# An antibody Fv against a Burkholderia Fis family regulator

An aspartate sits beside an arginine in a loop of the target, a Fis family transcriptional regulator from Burkholderia. This loop and the nearby helices face the antibody's heavy chain (HC) and light chain (LC). All structures and effects on binding here are computed, not measured, and rest on how a structure prediction model rates the interface.

Target: MSGNRRKPGRKPLSKSELLPLPSARVRAMSLENHLAFAALNAGAGDHVQISRLLRMVYLAWYLRDASPAVETELFRQGERALQSCIERSVASREWVLEVNEQDIVGQILSLHDGQLAVVPAHRYLRAWEQLKVFLKSDRASVVDS

Starting design: VH: QVQLQESGPGLVKPSETLSLTCTVSGFSIEFYNWHWVRQAPGKGLEWLGVIMRFGGTSYNTPFTSRLTISVDTSKNQFSLKLSSVTAADTAVYYCARSTPSDSLHWGQGTLVTVSS VL: EIVLTQSPDFQSVTPKEKVTITCRASQSVGKYLHWYQQKPDQSPKLLIKHATTLESGIPSRFSGSGSGTDFTLTINSLEAEDAATYYCQQTFTLPRTFGQGTKLEIK

Structure prediction before any mutation:
């Protein structure tokens, strides 16, 4: 997943790849993330909502240069918050974010909404490919790799 | 307390499929990476493969044609199937979880003997 | 794949002495090297993570050093219960690999 692996002779980007994502797609992705967040805040979620929010945190990390500068610690806190929710759910059977976790994940969710609104499609596709590479690795954390 | 428990037959006939299950408590299985490692009697540790959170797998090169690692999220279990076994596959088989440092937290191990 | 070579393969040691075990990687693994202790008929137990960080609950007589290709596990004052086989493992790249092991026995 290192950034030094670049192929010579890459084809030029199309005009659609230079444009932001279609607004309908952005709204759909944002809605799914916000619904997952609301479900976990209300104790009405499960592993599906956690999985969506984890992927959201990871994409936000890969898109961090398309948003206001934030410390890398925010992304570590988001990953840990979701992991803590998972650990508690084993004993409690409830998938609920605590108040401090809601604050952290909510900050990343708002950051990511901003990223999706402005990022060119090719940047989003690149971030998605980086996420796919990470998911095929056995690394425990995207931020520390 | 986190616990990994291997289970399965202790004796498998040559040419058959070795099948083991690891039952996980204390973690929701789909959010972590899960490994199988084995150790032949008197020998060192041999990494077999991993099933990653969100479903990807990677197998050590000698096992790519014979090994399948899978997960059953409803039972919070992951499994190993090793086809076409020989006496060389006799070993203690360990299941393990990746830790946040990428190290391993190990189960107790189960001996599988391949014998006719 | 990355080969890890441990030295020595075997060592008979008097209690209270200092023991040093080395692990050499065939190419750089950065900090992604871990040390395990395995006592007879037991599963491996993590001692050192990321080359130098002591795992919680492990006695302070254990320490790790090194980065890149050359790593050392040190037991400063050997106790009888430290008789075991010690393995290094790299997690820098797949496939994960282990050293061949170092067996420590008490004289």
């Amino acid at each position: 997943m290192s950034g030094n692996r670049r192929k010579p002779g890459r084809k030029p980007l199309s005009k659609s790849e230079l444009l932001p994502l279609p607004s309908a797609r952005v709204r759909a992705m944002s809605l799914e993330n916000h619904l997952a967040f609301a479900a976990l805040n209300a104790g009405a979620g499960d592993h599906v909502q956690i999985s969506r929010l984890l992927r959201m945190v990871y994409l936000a990390w890969y898109l961090r240069d398309a948003s206001p500068a934030v410390e890398t610690e925010l992304f570590r806190q988001g990953e840990r918050a979701l992991q803590s929710c998972i650990e508690r759910s084993v004993a409690s059977r409830e998938w609920v974010l605590e108040v401090n976790e809601q604050d952290i994940v909510g900050q990343i969710l708002s950051l990511h909404d901003g990223q999706l609104a402005v990022v060119p499609a090719h940047r989003y596709l690149r971030a998605w490919e980086q996420l796919k590479v990470f998911l095929k690795s056995d690394r425990a954390s995207v931020v520390d790799s | 307390q986190v616990q990994l428990q291997e289970s399965g037959p202790g004796l498998v006939k040559p040419s058959e499929t070795l099948s083991l299950t690891c039952t996980v408590s204390g973690f929701s299985i789909e959010f972590y990476n899960w490994h199988w490692v084995r150790q032949a009697p008197g020998k060192g540790l041999e990494w077999l493969g991993v099933i990653m959170r969100f479903g990807g797998t990677s197998y050590n090169t000698p096992f790519t044609s014979r090994l399948t690692i899978s997960v059953d999220t409803s039972k919070n279990q992951f499994s190993l199937k090793l086809s076409s076994v020989t006496a060389a596959d006799t070993a203690v088989y360990y299941c393990a979880r990746s830790t946040p440092s990428d190290s391993l937290h190990w189960g107790q191990g189960t001996l599988v003997t391949v014998s006719s | 794949e990355i080969v890890l070579t441990q030295s020595p393969d075997f060592q008979s040691v008097t209690p209270k002495e200092k023991v040093t075990i080395t692990c050499r990687a065939s190419q750089s693994v950065g900090k992604y090297l871990h040390w395990y202790q395995q006592k007879p008929d037991q599963s491996p137990k993590l001692l050192i993570k990321h080359a130098t960080t002591l795992e919680s609950g492990i006695p302070s007589r254990f320490s790790g050093s090194g980065s890149g290709t050359d790593f050392t596990l040190t037991i400063n004052s050997l106790e009888a219960e430290d008789a075991a086989t010690y393995y290094c493992q790299q997690t820098f790249t797949l496939p994960r690999t282990f050293g061949q092991g170092t067996k420590l026995e008490i004289k």

Numbering is sequential along each chain, and residues without HC or LC belong to the target. Each mutant is built on the baseline, the best design so far.

## The loop around Asp138

HC and LC both reach Asp138, and LC Leu94 rests against it. What follows from mutating LC leucine 94 to phenylalanine? The mutant is a poorer predicted binder and is dropped. It cannot be placed reliably, perhaps because the ring crowds the loop.

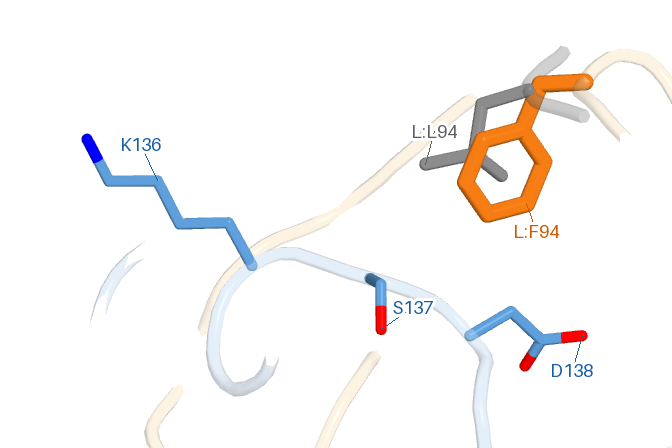
LC leucine 94 to phenylalanine beside Lys136, Ser137 and Asp138, with the old side chain gray, the new orange and target residues blue. Here and below, any dashes link polar atoms that lie close in one sampled model; only those that persist from model to model count as bonds in the text.

What about HC serine 98 to arginine, in CDR-H3, where the serine only grazes Asp138? This mutant is superior by the score and becomes the baseline. HC Arg98 forms a salt bridge with Asp138, hydrogen-bonds to the Arg139 backbone and lies against Ala140. HC Asn33 and HC His35 also gain hydrogen bonds to Asp138, so the benefit probably comes from surrounding the carboxylate with charge and donors.

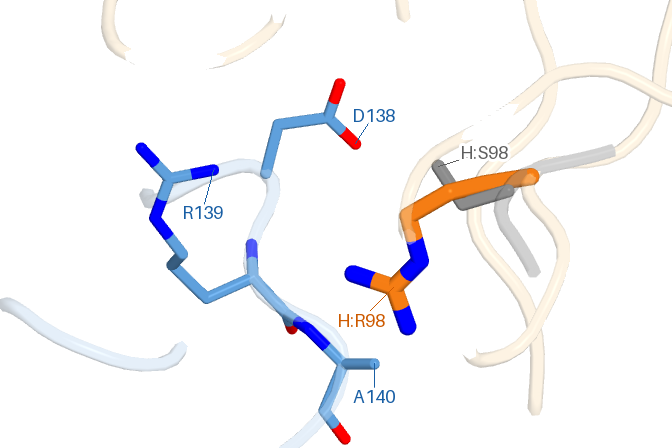
HC serine 98 to arginine, with Asp138, Arg139 and Ala140.

## Contacts across helices and loop

HC Tyr32 hydrogen-bonds to Gln83, while HC Met52 covers Lys136 and Ser137. How do HC tyrosine 32 to isoleucine and HC methionine 52 to serine fare together? They give a far poorer predicted binder, and the baseline stands. No dependable complex emerges. Either the lost hydroxyl and ring or the shorter serine could be responsible.

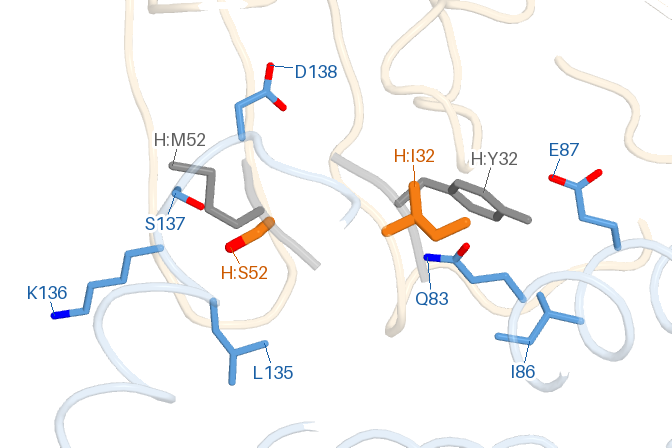
HC tyrosine 32 to isoleucine and HC methionine 52 to serine, with Gln83, Lys136 and Ser137.

HC Phe27 brushes Val90, and HC Asp102 pairs with Arg139 while bonding to the Ala140 backbone. What do HC phenylalanine 27 to tyrosine and HC aspartate 102 to proline do? The pair is far inferior by the score and is discarded. Its binding geometry is uncertain. Proline removes a charge and may distort CDR-H3, but its effect is not isolated.

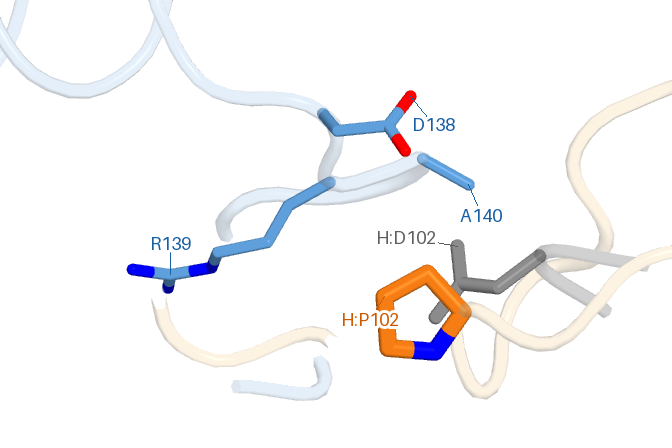
HC aspartate 102 to proline, with Asp138, Arg139 and Ala140.

HC Phe54 leans on Ser51 and Leu135, and HC Arg98 pairs with Asp138. What happens with HC phenylalanine 54 to asparagine and HC arginine 98 to glutamine? Predicted binding is far poorer, so neither is kept. The model finds no convincing arrangement, plausibly because a hydrophobic contact and a salt bridge go together.

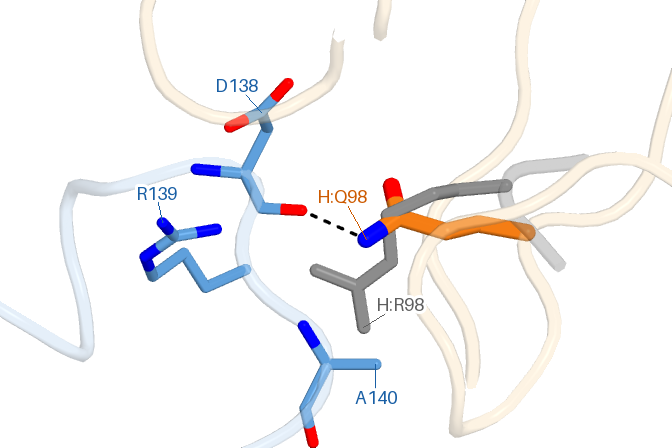
HC arginine 98 to glutamine, with Asp138, Arg139 and Ala140.

LC Phe92 bonds to Arg139 through its own backbone. What if LC phenylalanine 92 to glutamate accompanies HC arginine 98 to serine, at the Asp138 salt bridge? The score is about level, and the baseline stays. HC Ser98 makes no lasting contact, but LC Glu92 forms a salt bridge with Arg139. One ion pair may compensate for the other.

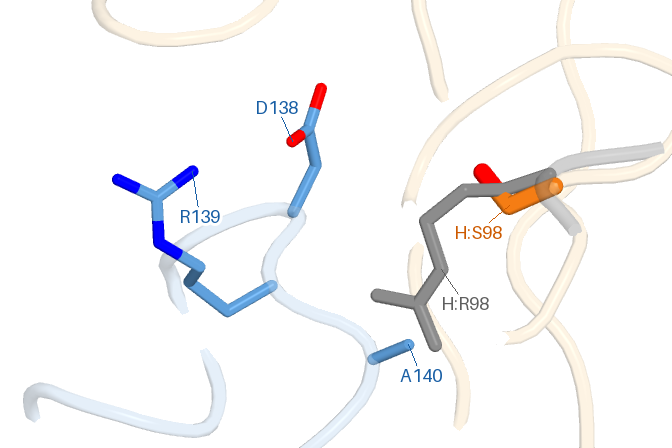
HC arginine 98 to serine, with Asp138, Arg139 and Ala140.

## CDR-H1 and the helix from Gln83 to Val90

HC Tyr32 meets Gln83, and LC Arg96 forms a salt bridge with Asp138. Where do HC tyrosine 32 to phenylalanine and LC arginine 96 to proline leave the design? It is a comparable predicted binder and is not adopted. HC Phe32 settles against Ile86, while LC Pro96 loses touch with the target. HC Arg98 still pairs with Asp138, which may make the second bridge dispensable.

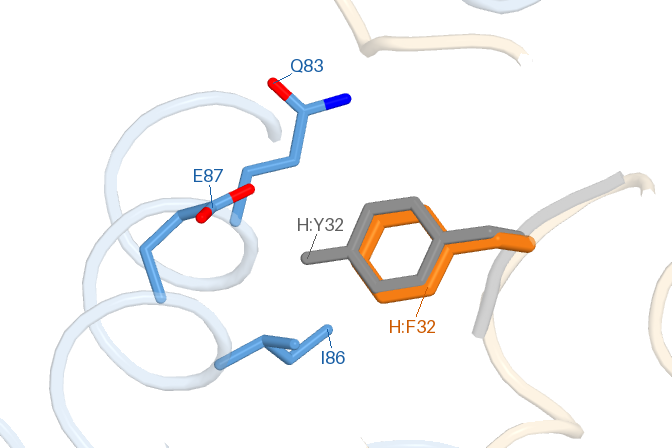
HC tyrosine 32 to phenylalanine, with Gln83, Ile86 and Glu87.

HC Ser28 scarcely reaches Ser89, Val90 and Trp95. What comes of HC serine 28 to tyrosine? The result is a far better predicted binder and the new baseline. The tyrosine presses against all three residues and hydrogen-bonds to the Ser89 backbone. Its ring likely covers a largely nonpolar patch that serine leaves open.

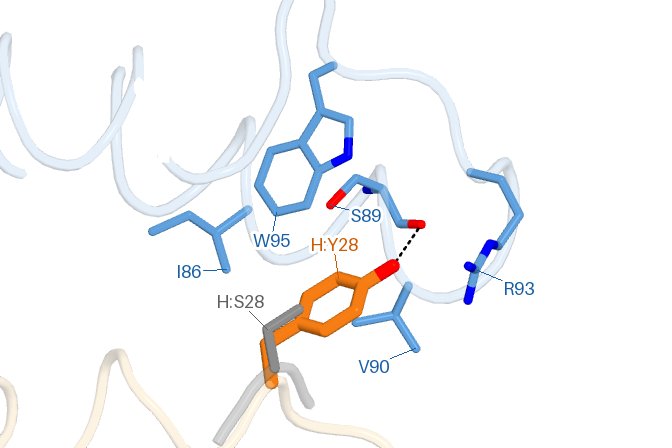
HC serine 28 to tyrosine, with Ser89, Val90 and Trp95.

With HC Tyr28 on that patch and HC Val50 just touching Asp138, how do HC tyrosine 28 to leucine and HC valine 50 to histidine compare? By the score they are far inferior, and both are dropped. The docking is unresolved. Leucine cannot supply tyrosine's hydrogen bond, and histidine may crowd Asp138.

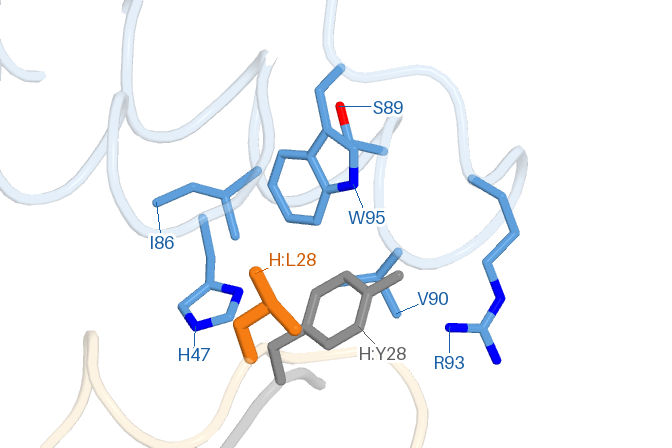
HC tyrosine 28 to leucine, with Ser89, Val90 and Trp95.

## Arg139 and its surroundings

Arg139 contacts both HC Asp102 and the backbone of LC Phe92. What is the effect of HC aspartate 102 to tyrosine with LC phenylalanine 92 to glutamate? Predicted binding hardly moves, so the baseline holds. HC Tyr102 lies against Arg139 and Ala140 and keeps the bond to the Ala140 backbone. LC Glu92 now supplies the salt bridge, apparently an even exchange.

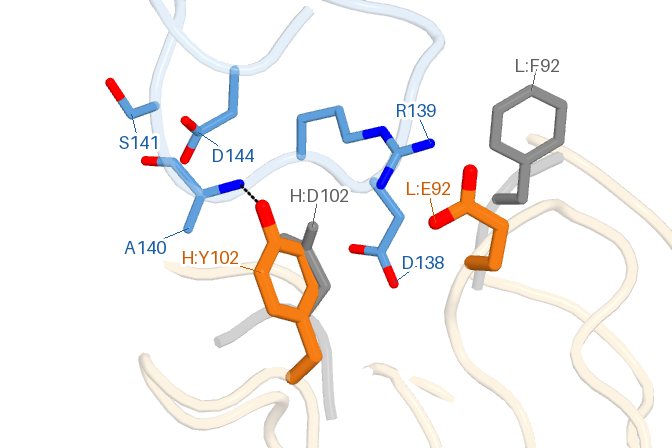
HC aspartate 102 to tyrosine and LC phenylalanine 92 to glutamate, with Arg139 and Ala140.

And LC phenylalanine 92 to glutamate alone, at that same backbone contact? It is roughly equal by the score and is not retained. The backbone bond persists and a salt bridge to Arg139 appears. The cost of stripping water from the charges may cancel their attraction.

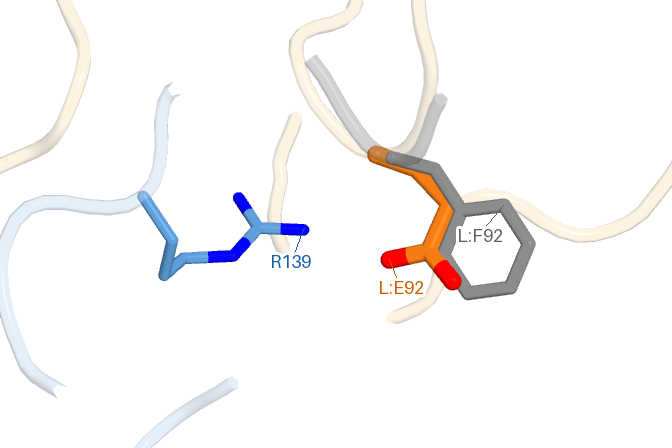
LC phenylalanine 92 to glutamate, with Arg139.

HC Tyr32 bonds to Gln83, and HC Arg98 spans Asp138 to Ala140. What results from HC tyrosine 32 to leucine plus HC arginine 98 to tyrosine? This is a far poorer predicted binder and is set aside. No trustworthy structure results. Losing the charge beside Asp138 may matter, as may losing the ring beside Gln83.

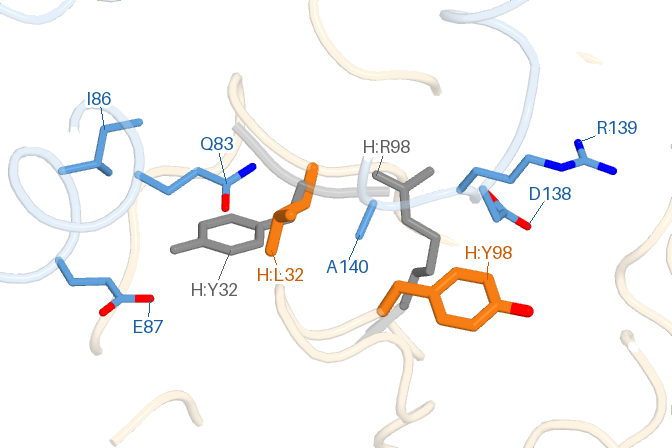
HC tyrosine 32 to leucine and HC arginine 98 to tyrosine, with Gln83, Asp138 and Arg139.

HC Pro100 skims Ala140. How does HC proline 100 to glutamate perform alongside LC phenylalanine 92 to glutamate, at the Arg139 contact? The combination is superior by the score, and both mutations enter the baseline. LC Glu92 again bridges to Arg139, while HC Glu100 sits near the like-charged Glu87. Since the LC mutation alone is neutral, the HC mutation appears to contribute, but its contacts do not explain how.

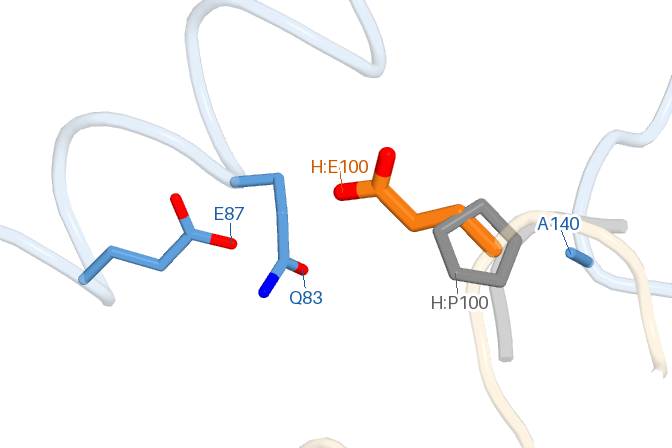
HC proline 100 to glutamate, with Gln83, Glu87 and Ala140.

HC Gly26 lightly touches Val90, and the backbone of LC Thr91 bonds to Arg139. What do HC glycine 26 to lysine and LC threonine 91 to serine bring? Together they make a better predicted binder, which becomes the baseline. Both new residues make only glancing contact, but LC Tyr32 gains a hydrogen bond to Arg139. The benefit may be indirect, and neither mutation can be credited alone.

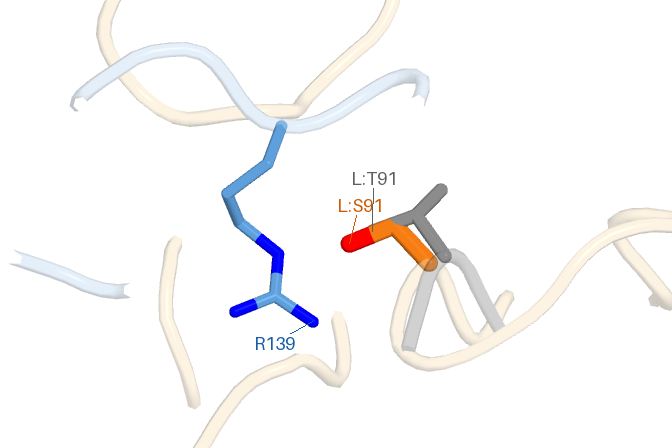
LC threonine 91 to serine, with Arg139.

LC Tyr32 now both bonds to Arg139 and rests against it. What does LC tyrosine 32 to asparagine do? The mutant is inferior by the score, so the tyrosine stays. Asparagine hardly reaches Arg139 and is probably too short to replace the ring and its hydroxyl.

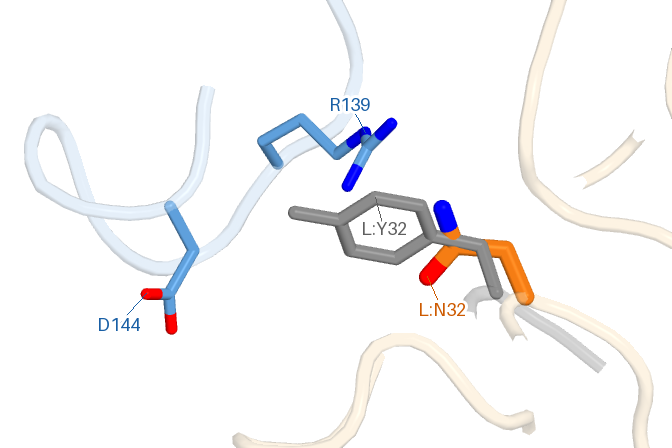
LC tyrosine 32 to asparagine, with Arg139 and Asp144.

## The whole interface

The best design carries HC Lys26, HC Tyr28, HC Arg98, HC Glu100, LC Ser91 and LC Glu92. It is a far better predicted binder than the start, with a confidently modelled interface.

Final design: VH: QVQLQESGPGLVKPSETLSLTCTVSKFYIEFYNWHWVRQAPGKGLEWLGVIMRFGGTSYNTPFTSRLTISVDTSKNQFSLKLSSVTAADTAVYYCARRTESDSLHWGQGTLVTVSS VL: EIVLTQSPDFQSVTPKEKVTITCRASQSVGKYLHWYQQKPDQSPKLLIKHATTLESGIPSRFSGSGSGTDFTLTINSLEAEDAATYYCQQSETLPRTFGQGTKLEIK

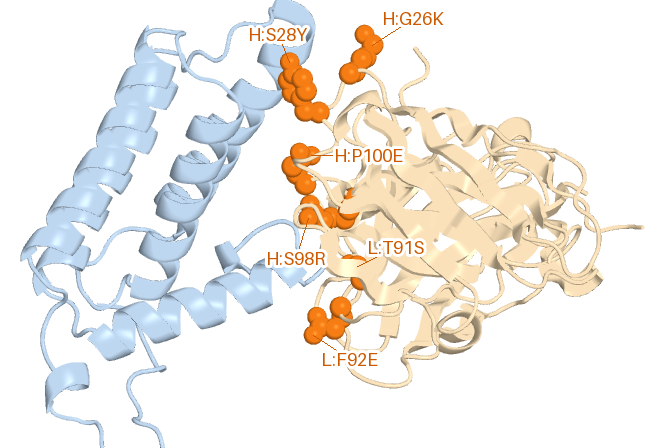
The final complex, with the target pale blue, the binder pale orange and side chains that differ from the start as orange spheres.

The predictions favor tyrosine at HC 28 to cover Ser89, Val90 and Trp95, and arginine at HC 98 to pair with Asp138, supported by HC Asn33 and HC His35. They also favor tyrosine at LC 32 against Arg139 and leucine at LC 94 beside Asp138. Paired mutations suggest, less firmly, keeping aromatic rings at HC 32 and HC 54, methionine at HC 52 and an acidic partner for Arg139.

They disfavor phenylalanine at LC 94 and a short side chain at LC 32, and possibly proline at HC 102 or histidine at HC 50. An extra salt bridge to Arg139 does not by itself improve predicted binding.